# Shaping a minibinder against a 2Fe-2S ferredoxin-type domain

A lysine on one of the target's helices offers a positive charge to any binder that approaches. A proline and a valine share that helix, and loops bearing both greasy and acidic side chains lie beside it. The target is a 2Fe-2S ferredoxin-type domain-containing protein, and the design is a helical minibinder of 75 residues. All structures and outcomes here are computational predictions, and none comes from an assay.

Target sequence: MPTVQLTVQTREGQSLNISVESGDILRTVLMAEKVDLYTTWGKVWQCGGVGNCGTCIVEVRDGAELLSERTPVEKKKLSGKPATWRLACQTLVGDGESTGVVTIATKPQQ

Starting binder: DKEFDRQVKKVENMFEEIDSILERIANILKRELKRSGGKSKFLKRKIYMVEAAQFINSTHLLEFRRMAIKIKAAN

Structure prediction before any mutation:
């Protein structure tokens, strides 16, 4: 299985590189690496990774072509937000074939 | 391989259509809630249930895409 390199930029200015198996769910990868995805208010509304609350927002800074298309819930929840924003719980990293680097930023609302 | 990709796309389109239908149902209920003064607990619950179905539908689309990726990778 090919891998995708995921660069995560935190609000604190840290940068983390994660090697992701192509087709893994972005939220699952970030939680396994202990990346803090949620604002204080978002922590109250955590949905267990199912996307109903719309609080697992990340900004895609590079490599968007390596991510799955937005789901209908994602489009609805991010309506009126920048096109570069995604819900991590509704996003697959990789398509099983392509390799490359995806760069995301956590907590773009903060 | 071309047939597989075509059937995958068909399934993805079906998920999109299901969401569209559910959205129309949700909008009907929201208009009814507004006409009833916005306070009906039963209409609010119905709207919540339809929106939960839209979420389940999107989650199934995501899992279907994940399954399709893994099947192709196994070949």

The lysine is target K76, which meets binder E23, E51 and Q54. The binder's second helix supplies most other contacts: F55 and S58 lie against target V73, L62 rests on target I25 and the Q90–L92 loop, and I69 reaches target G23 and D95. Mutations always refer to the binder, and each variant is compared with the parent, the best design so far.

## The target's K76 and the middle of the interface

The first variant combines E51W with I69Q and ranks far worse. No reliable bound arrangement emerges. Tryptophan cannot keep the salt bridge from binder E51 to target K76, and glutamine puts a polar group where isoleucine lay against target G23 and D95. Either change could be responsible.

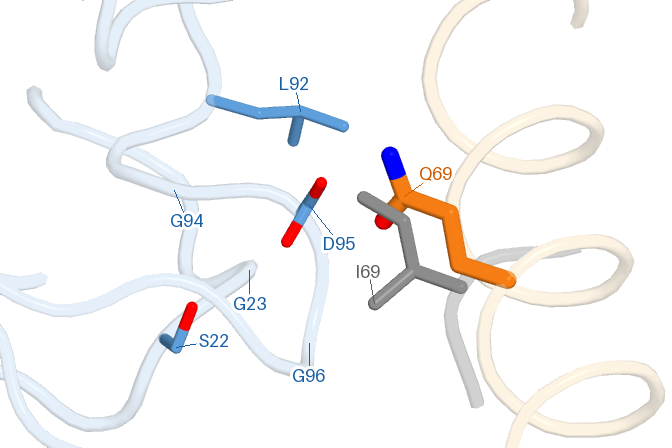
I69Q near target G23, L92 and D95, with the old side chain gray, the new one orange and target residues blue. Dashes in these pictures mark polar contacts in a single prediction; the text follows the consensus of the predictions, so the two can differ.

E51F with L62F is predicted to diminish binding sharply, and the binder again cannot be placed with confidence. The same salt bridge is forfeited, while a rigid ring replaces the leucine that fitted against target I25, Q90, T91 and L92.

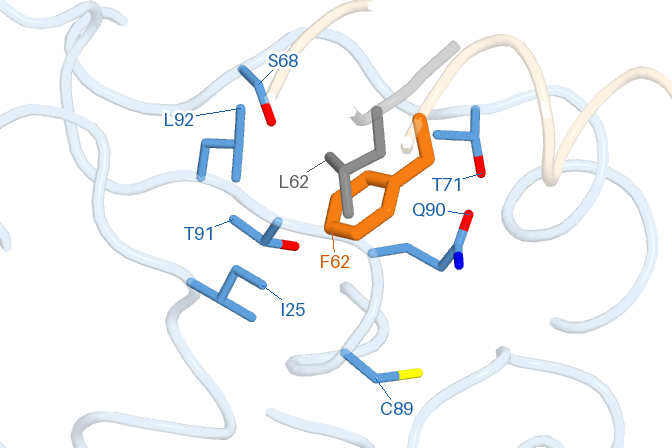
L62F beside target I25, T71 and Q90–L92.

With E23W and F55R, predicted binding is essentially unchanged. Binder W23 leans on target K76 in place of a salt bridge. Binder R55 gives up the ring's contacts with target V50 and G51, but stays against V73 and hydrogen-bonds to N52. The gains and losses may roughly cancel.

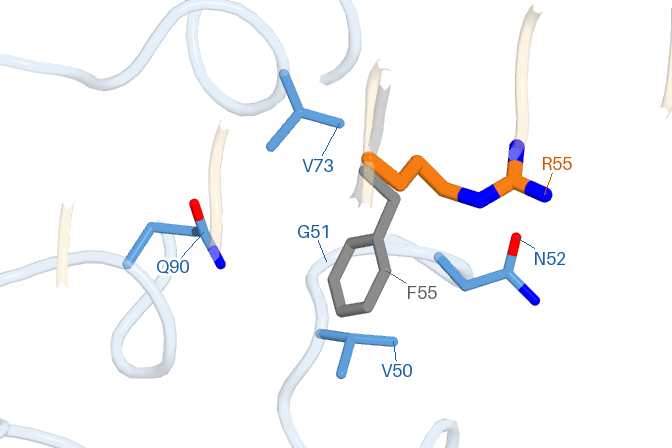
F55R among target V50, G51, N52 and V73.

L62F alone ranks far worse, leaving the binding mode uncertain. It is therefore enough to upset this parent even with binder E51 intact. With its present neighbors, position 62 seems unable to seat a ring against the target's Q90–L92 loop.

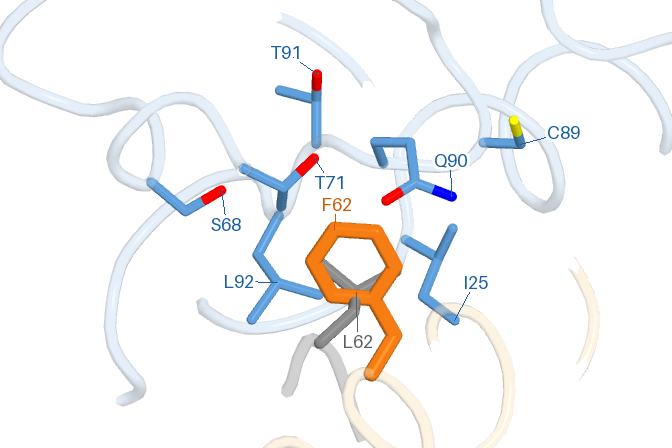
L62F with target I25, S68, T71 and C89–L92.

## Along the binder's second helix

R24K and A52Q together rank about level with the parent. Binder position 24 stays clear of the target either way. The longer glutamine at 52 reaches target N52 and forms a hydrogen bond, which may be worth little because both amides could otherwise bond to water.

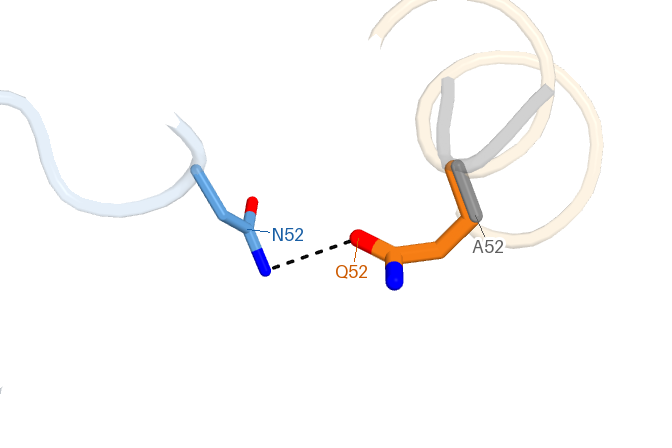
A52Q next to target N52.

Pairing D19W with I69N also leaves predicted binding about where it was. The tryptophan spreads from target P72 onto V73 and K76, while the asparagine keeps target D95 but leaves G23. Binder K72 loses its salt bridge to target E97, and binder A73 moves from target M1 to G96. More coverage at one end may offset looser contact at the other.

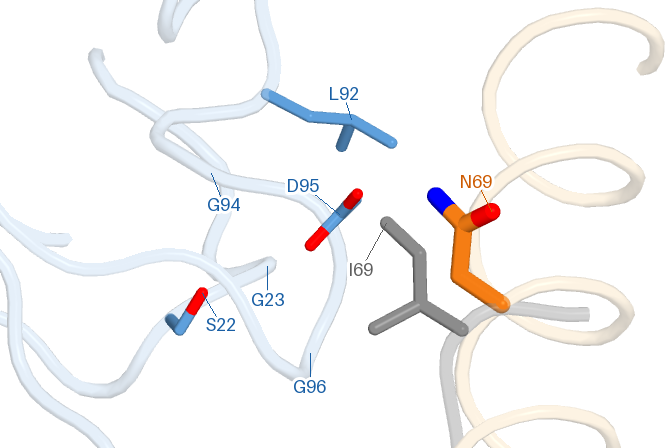
I69N near target G23, L92 and D95.

L62Y is predicted to destabilize the complex severely, and no dependable model of it results. Like phenylalanine, tyrosine is probably too bulky for the leucine's place in this parent, and its hydroxyl would also need a polar partner.

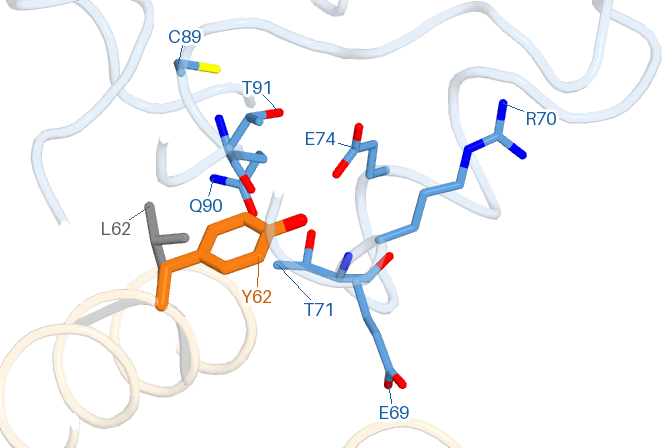
L62Y, laid onto the parent's pose, beside target E69, T71, E74 and Q90.

The variant carrying E16F and S58D is far inferior by the score, with no trustworthy placement. Binder E16 only grazed target P72 and K75, whereas binder S58 hydrogen-bonded to the backbone of target V73. Burying a charged aspartate there could be costly, though the new phenylalanine may share the blame.

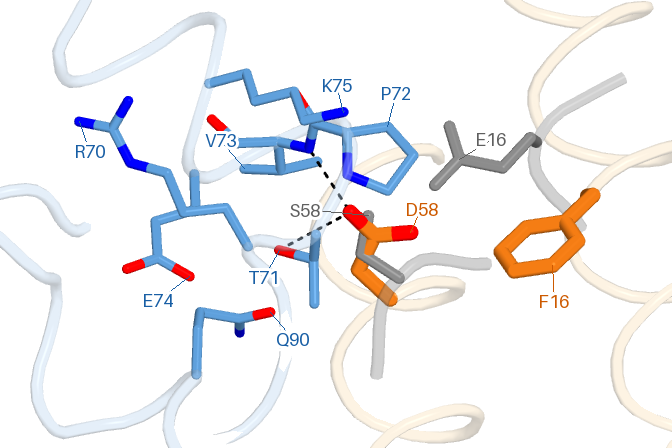
S58D and E16F around target T71, P72, V73 and K75.

E63I plus I69S makes no real difference to the ranking. Binder position 63 loses a faint contact with target I25. The serine leaves target G23 but hydrogen-bonds to the backbone of D95, and binder A73 again trades target M1 for G96. This loop appears to tolerate a small polar neighbor.

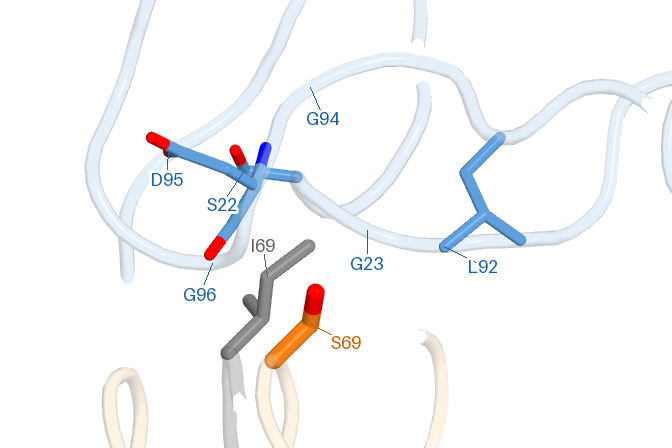
I69S beside target G23, D95 and G96.

Predicted binding holds roughly steady with S58I. The isoleucine replaces the backbone hydrogen bond with nonpolar contact along target T71, P72 and V73, so that bond is evidently dispensable. Any gain may be spent nearby, since binder L62 loses target T91 and binder R65 loses its salt bridge and hydrogen bond to target E69.

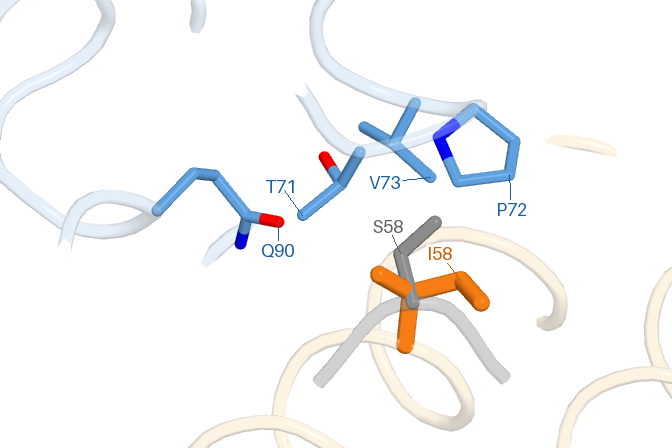
S58I against target T71, P72 and V73.

## The edges of the contact surface

E16D with K72P ranks worse. The shorter aspartate no longer reaches the target, and proline removes the salt bridge from binder K72 to target E97. Binder R65 also releases target E69, although binder F55 gains target Q90. Proline lacks the backbone NH that a helix needs, making it the likelier culprit, but the pair is not separated.

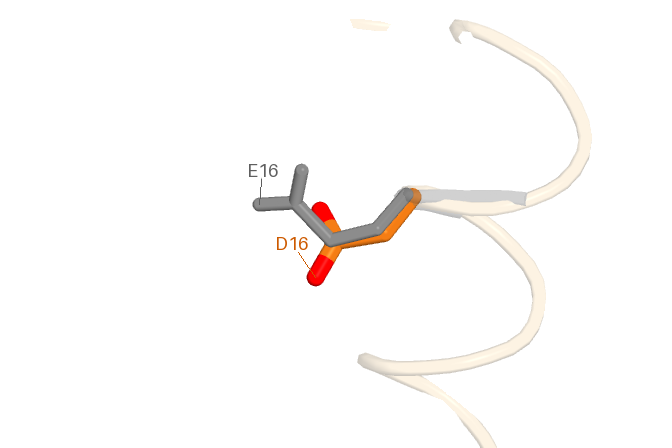
E16D, with the old binder laid onto the new pose and no target residue close enough to draw.

On its own, I69Y is predicted to diminish binding greatly. The tyrosine contacts target L92 and D95 but leaves G23, while binder K72 and A73 lose target E97 and M1. Those same losses accompanied I69N without a penalty, so a poor fit of the large ring seems the better explanation.

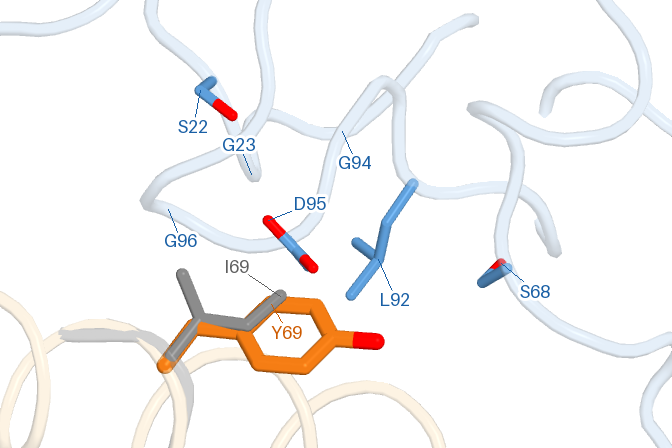
I69Y among target G23, S68, L92 and D95.

E16H together with R35K is predicted to boost binding. Neither new side chain touches the target consistently, so direct contacts do not explain the gain. Elsewhere, binder S58 switches its hydrogen bond from target V73 to Q90, and binder E63 and R65 settle against target I25 and L92, respectively. Binder D19 leaves target P72, and binder L62 leaves target I25. This variant becomes the parent.

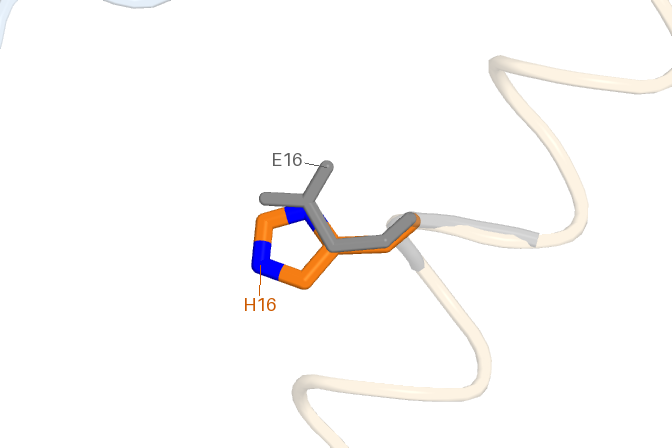
E16H, with the old binder laid onto the new pose and no target residue near enough to show.

Adding N13R and F55N reduces predicted binding. Binder position 13 remains out of contact. In this parent, binder F55 touches target C53, V73, K77, C89 and Q90, and asparagine keeps only V73 while adding a hydrogen bond to target N52. The contacts just gained by binder S58, E63 and R65 also disappear. Arginine made the same bond to N52 in a variant that held level, which suggests that side-chain size matters here.

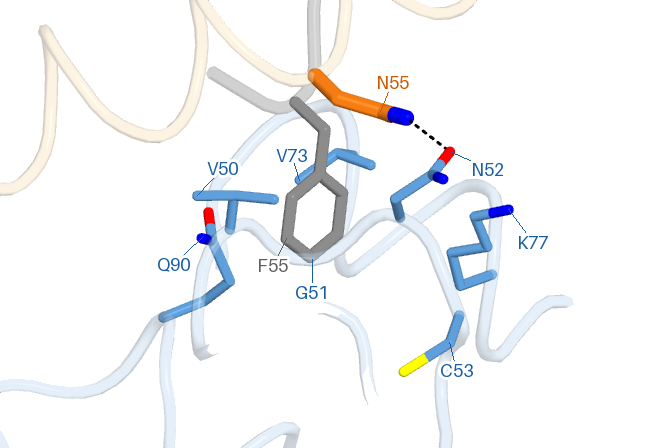
F55N near target N52, C53, V73 and Q90.

## The target's Q90 loop and its surroundings

T59Q combined with L62F ranks better. The glutamine preserves the threonine's hydrogen bond to target Q90. The phenylalanine keeps target Q90, T91 and L92 and adds I25 and T71. The binder also repositions, bringing its D19 and S58 against target P72 and ending the close approach of its K30 to the like-charged target K76, though its D5 now nears target E97.

L62F was very damaging in the starting design, so its effect depends on context. The longer glutamine may hold Q90 while allowing room for the ring, but H16 and K35 are also new to the binder since then. Both mutations are carried forward.

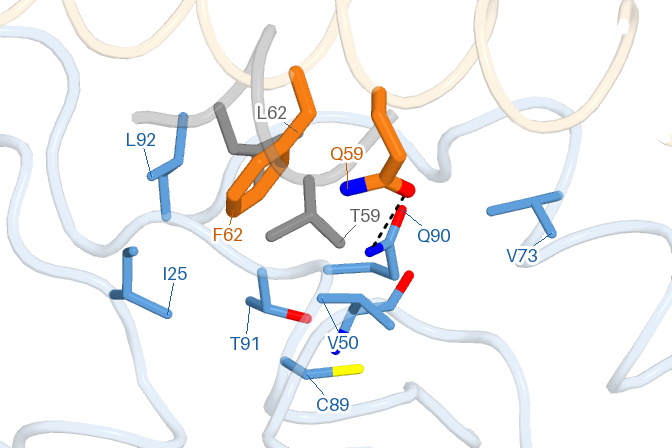
L62F and T59Q with target I25, V73 and Q90–L92.

Predicted binding falls steeply with Q54E and I69T, and the complex can no longer be modelled convincingly. Binder Q54 hydrogen-bonded to target K76, and binder I69 now spanned target S22, G23, L92 and D95. Glutamate might seem a natural partner for lysine, but it adds charge close to binder E51, while threonine offers less nonpolar surface. Their effects cannot be told apart.

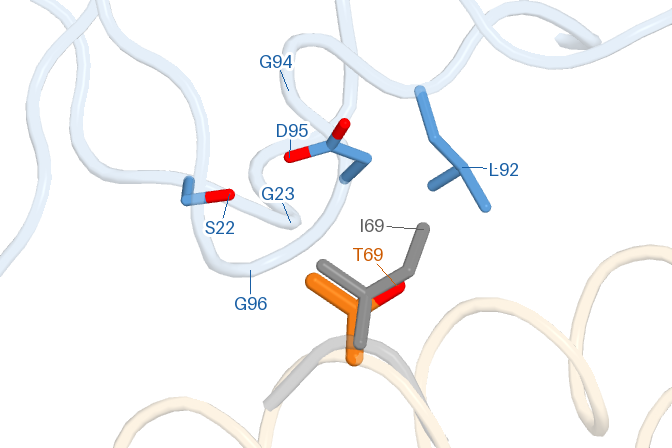
I69T, laid onto the parent's pose, near target S22, G23, L92 and D95.

I69Y, tried on this newer parent, is far inferior by the score. The ring lies against target L92, G94 and D95 but abandons S22 and G23, and binder K70 loses those two as well. New salt bridges from binder K9 to target E69 and from binder K72 to target D95 do not compensate. The ring probably pushes this end of the helix off the S22–G23 loop.

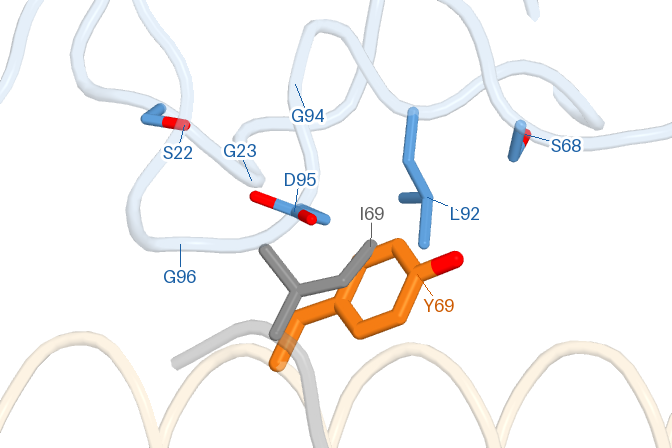
I69Y among target S22, G23, L92, G94 and D95.

The single mutation H16L is predicted to stabilize the complex. Histidine only brushed target P72, whereas leucine sits against it, with no other contacts changing. A nonpolar side chain plausibly suits the proline's hydrocarbon ring, and leucine is also comfortable in a helix. The parent now takes on L16.

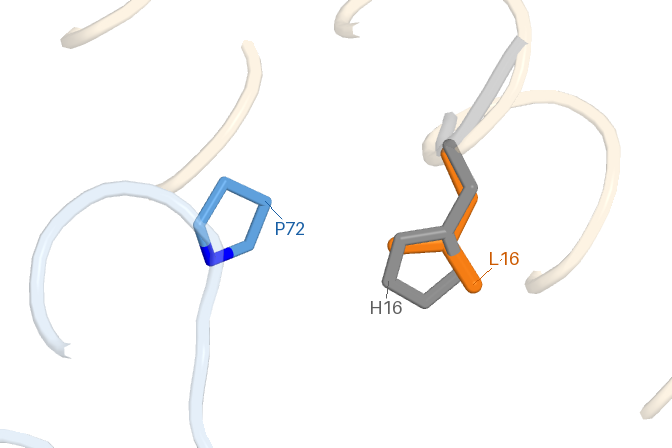
H16L beside target P72.

Q59M with F62Q ranks worse. Methionine drops the hydrogen bond to target Q90 and only skims it and C47. Glutamine at 62 bonds to the backbone of target Q90 and stays near T71, but gives up I25, T91 and L92. The binder moves, restoring its E51 salt bridge to target K76 but also bringing its K30 back toward that lysine. Lost nonpolar contact and the missing side-chain bond may both contribute.

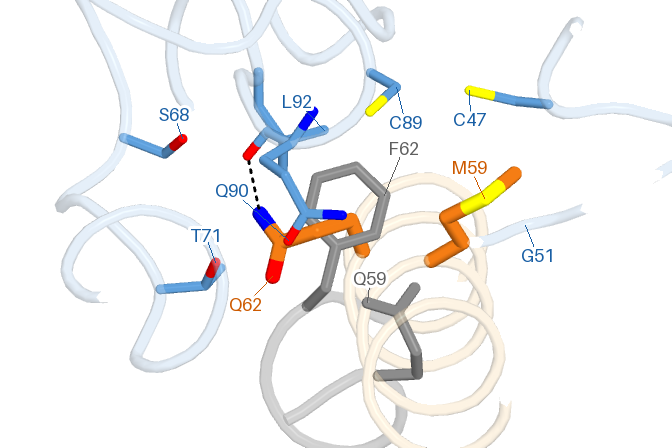
F62Q and Q59M near target C47, T71, Q90 and L92.

## The whole interface

The best design is the H16L variant, which carries E16L, R35K, T59Q and L62F relative to the start. It ranks far better than the starting binder, and its interface is predicted with confidence.

Final binder: DKEFDRQVKKVENMFLEIDSILERIANILKRELKKSGGKSKFLKRKIYMVEAAQFINSQHLFEFRRMAIKIKAAN

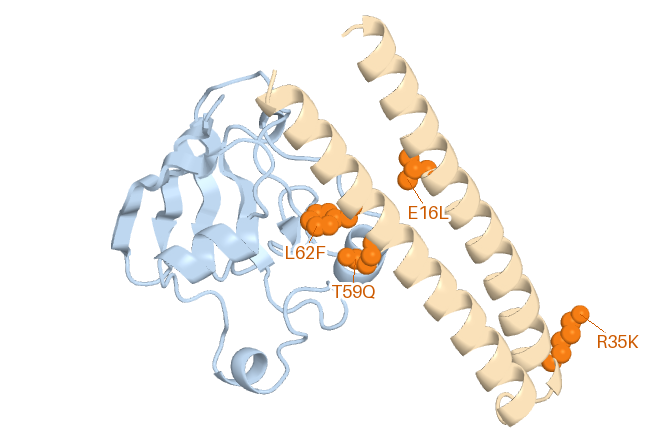
The final complex, with the target pale blue, the binder pale orange and side chains that differ from the start as orange spheres.

The predictions favor a nonpolar core bordered by polar partners. Target P72 suits a leucine at binder position 16, and the surface around target V73 suits a large side chain such as F55 beside an uncharged residue at 58. Target I25, T71 and Q90–L92 accept leucine at binder position 62, or phenylalanine in the setting that includes Q59 bonded to target Q90. Isoleucine at binder position 69 fits between target G23 and D95.

Around this core, binder E23 and Q54 meet target K76, while binder R65, K70 and K72 pair with target E69, D24 and E97, respectively. Extra hydrogen bonds or salt bridges do not by themselves promise better predicted binding. The clearest things to avoid are tyrosine at binder position 69 and a ring at 62 in otherwise unchanged surroundings. Aspartate at 58, glutamate at 54, asparagine at 55 and proline at 72 also look unfavorable, although each appears only alongside another mutation.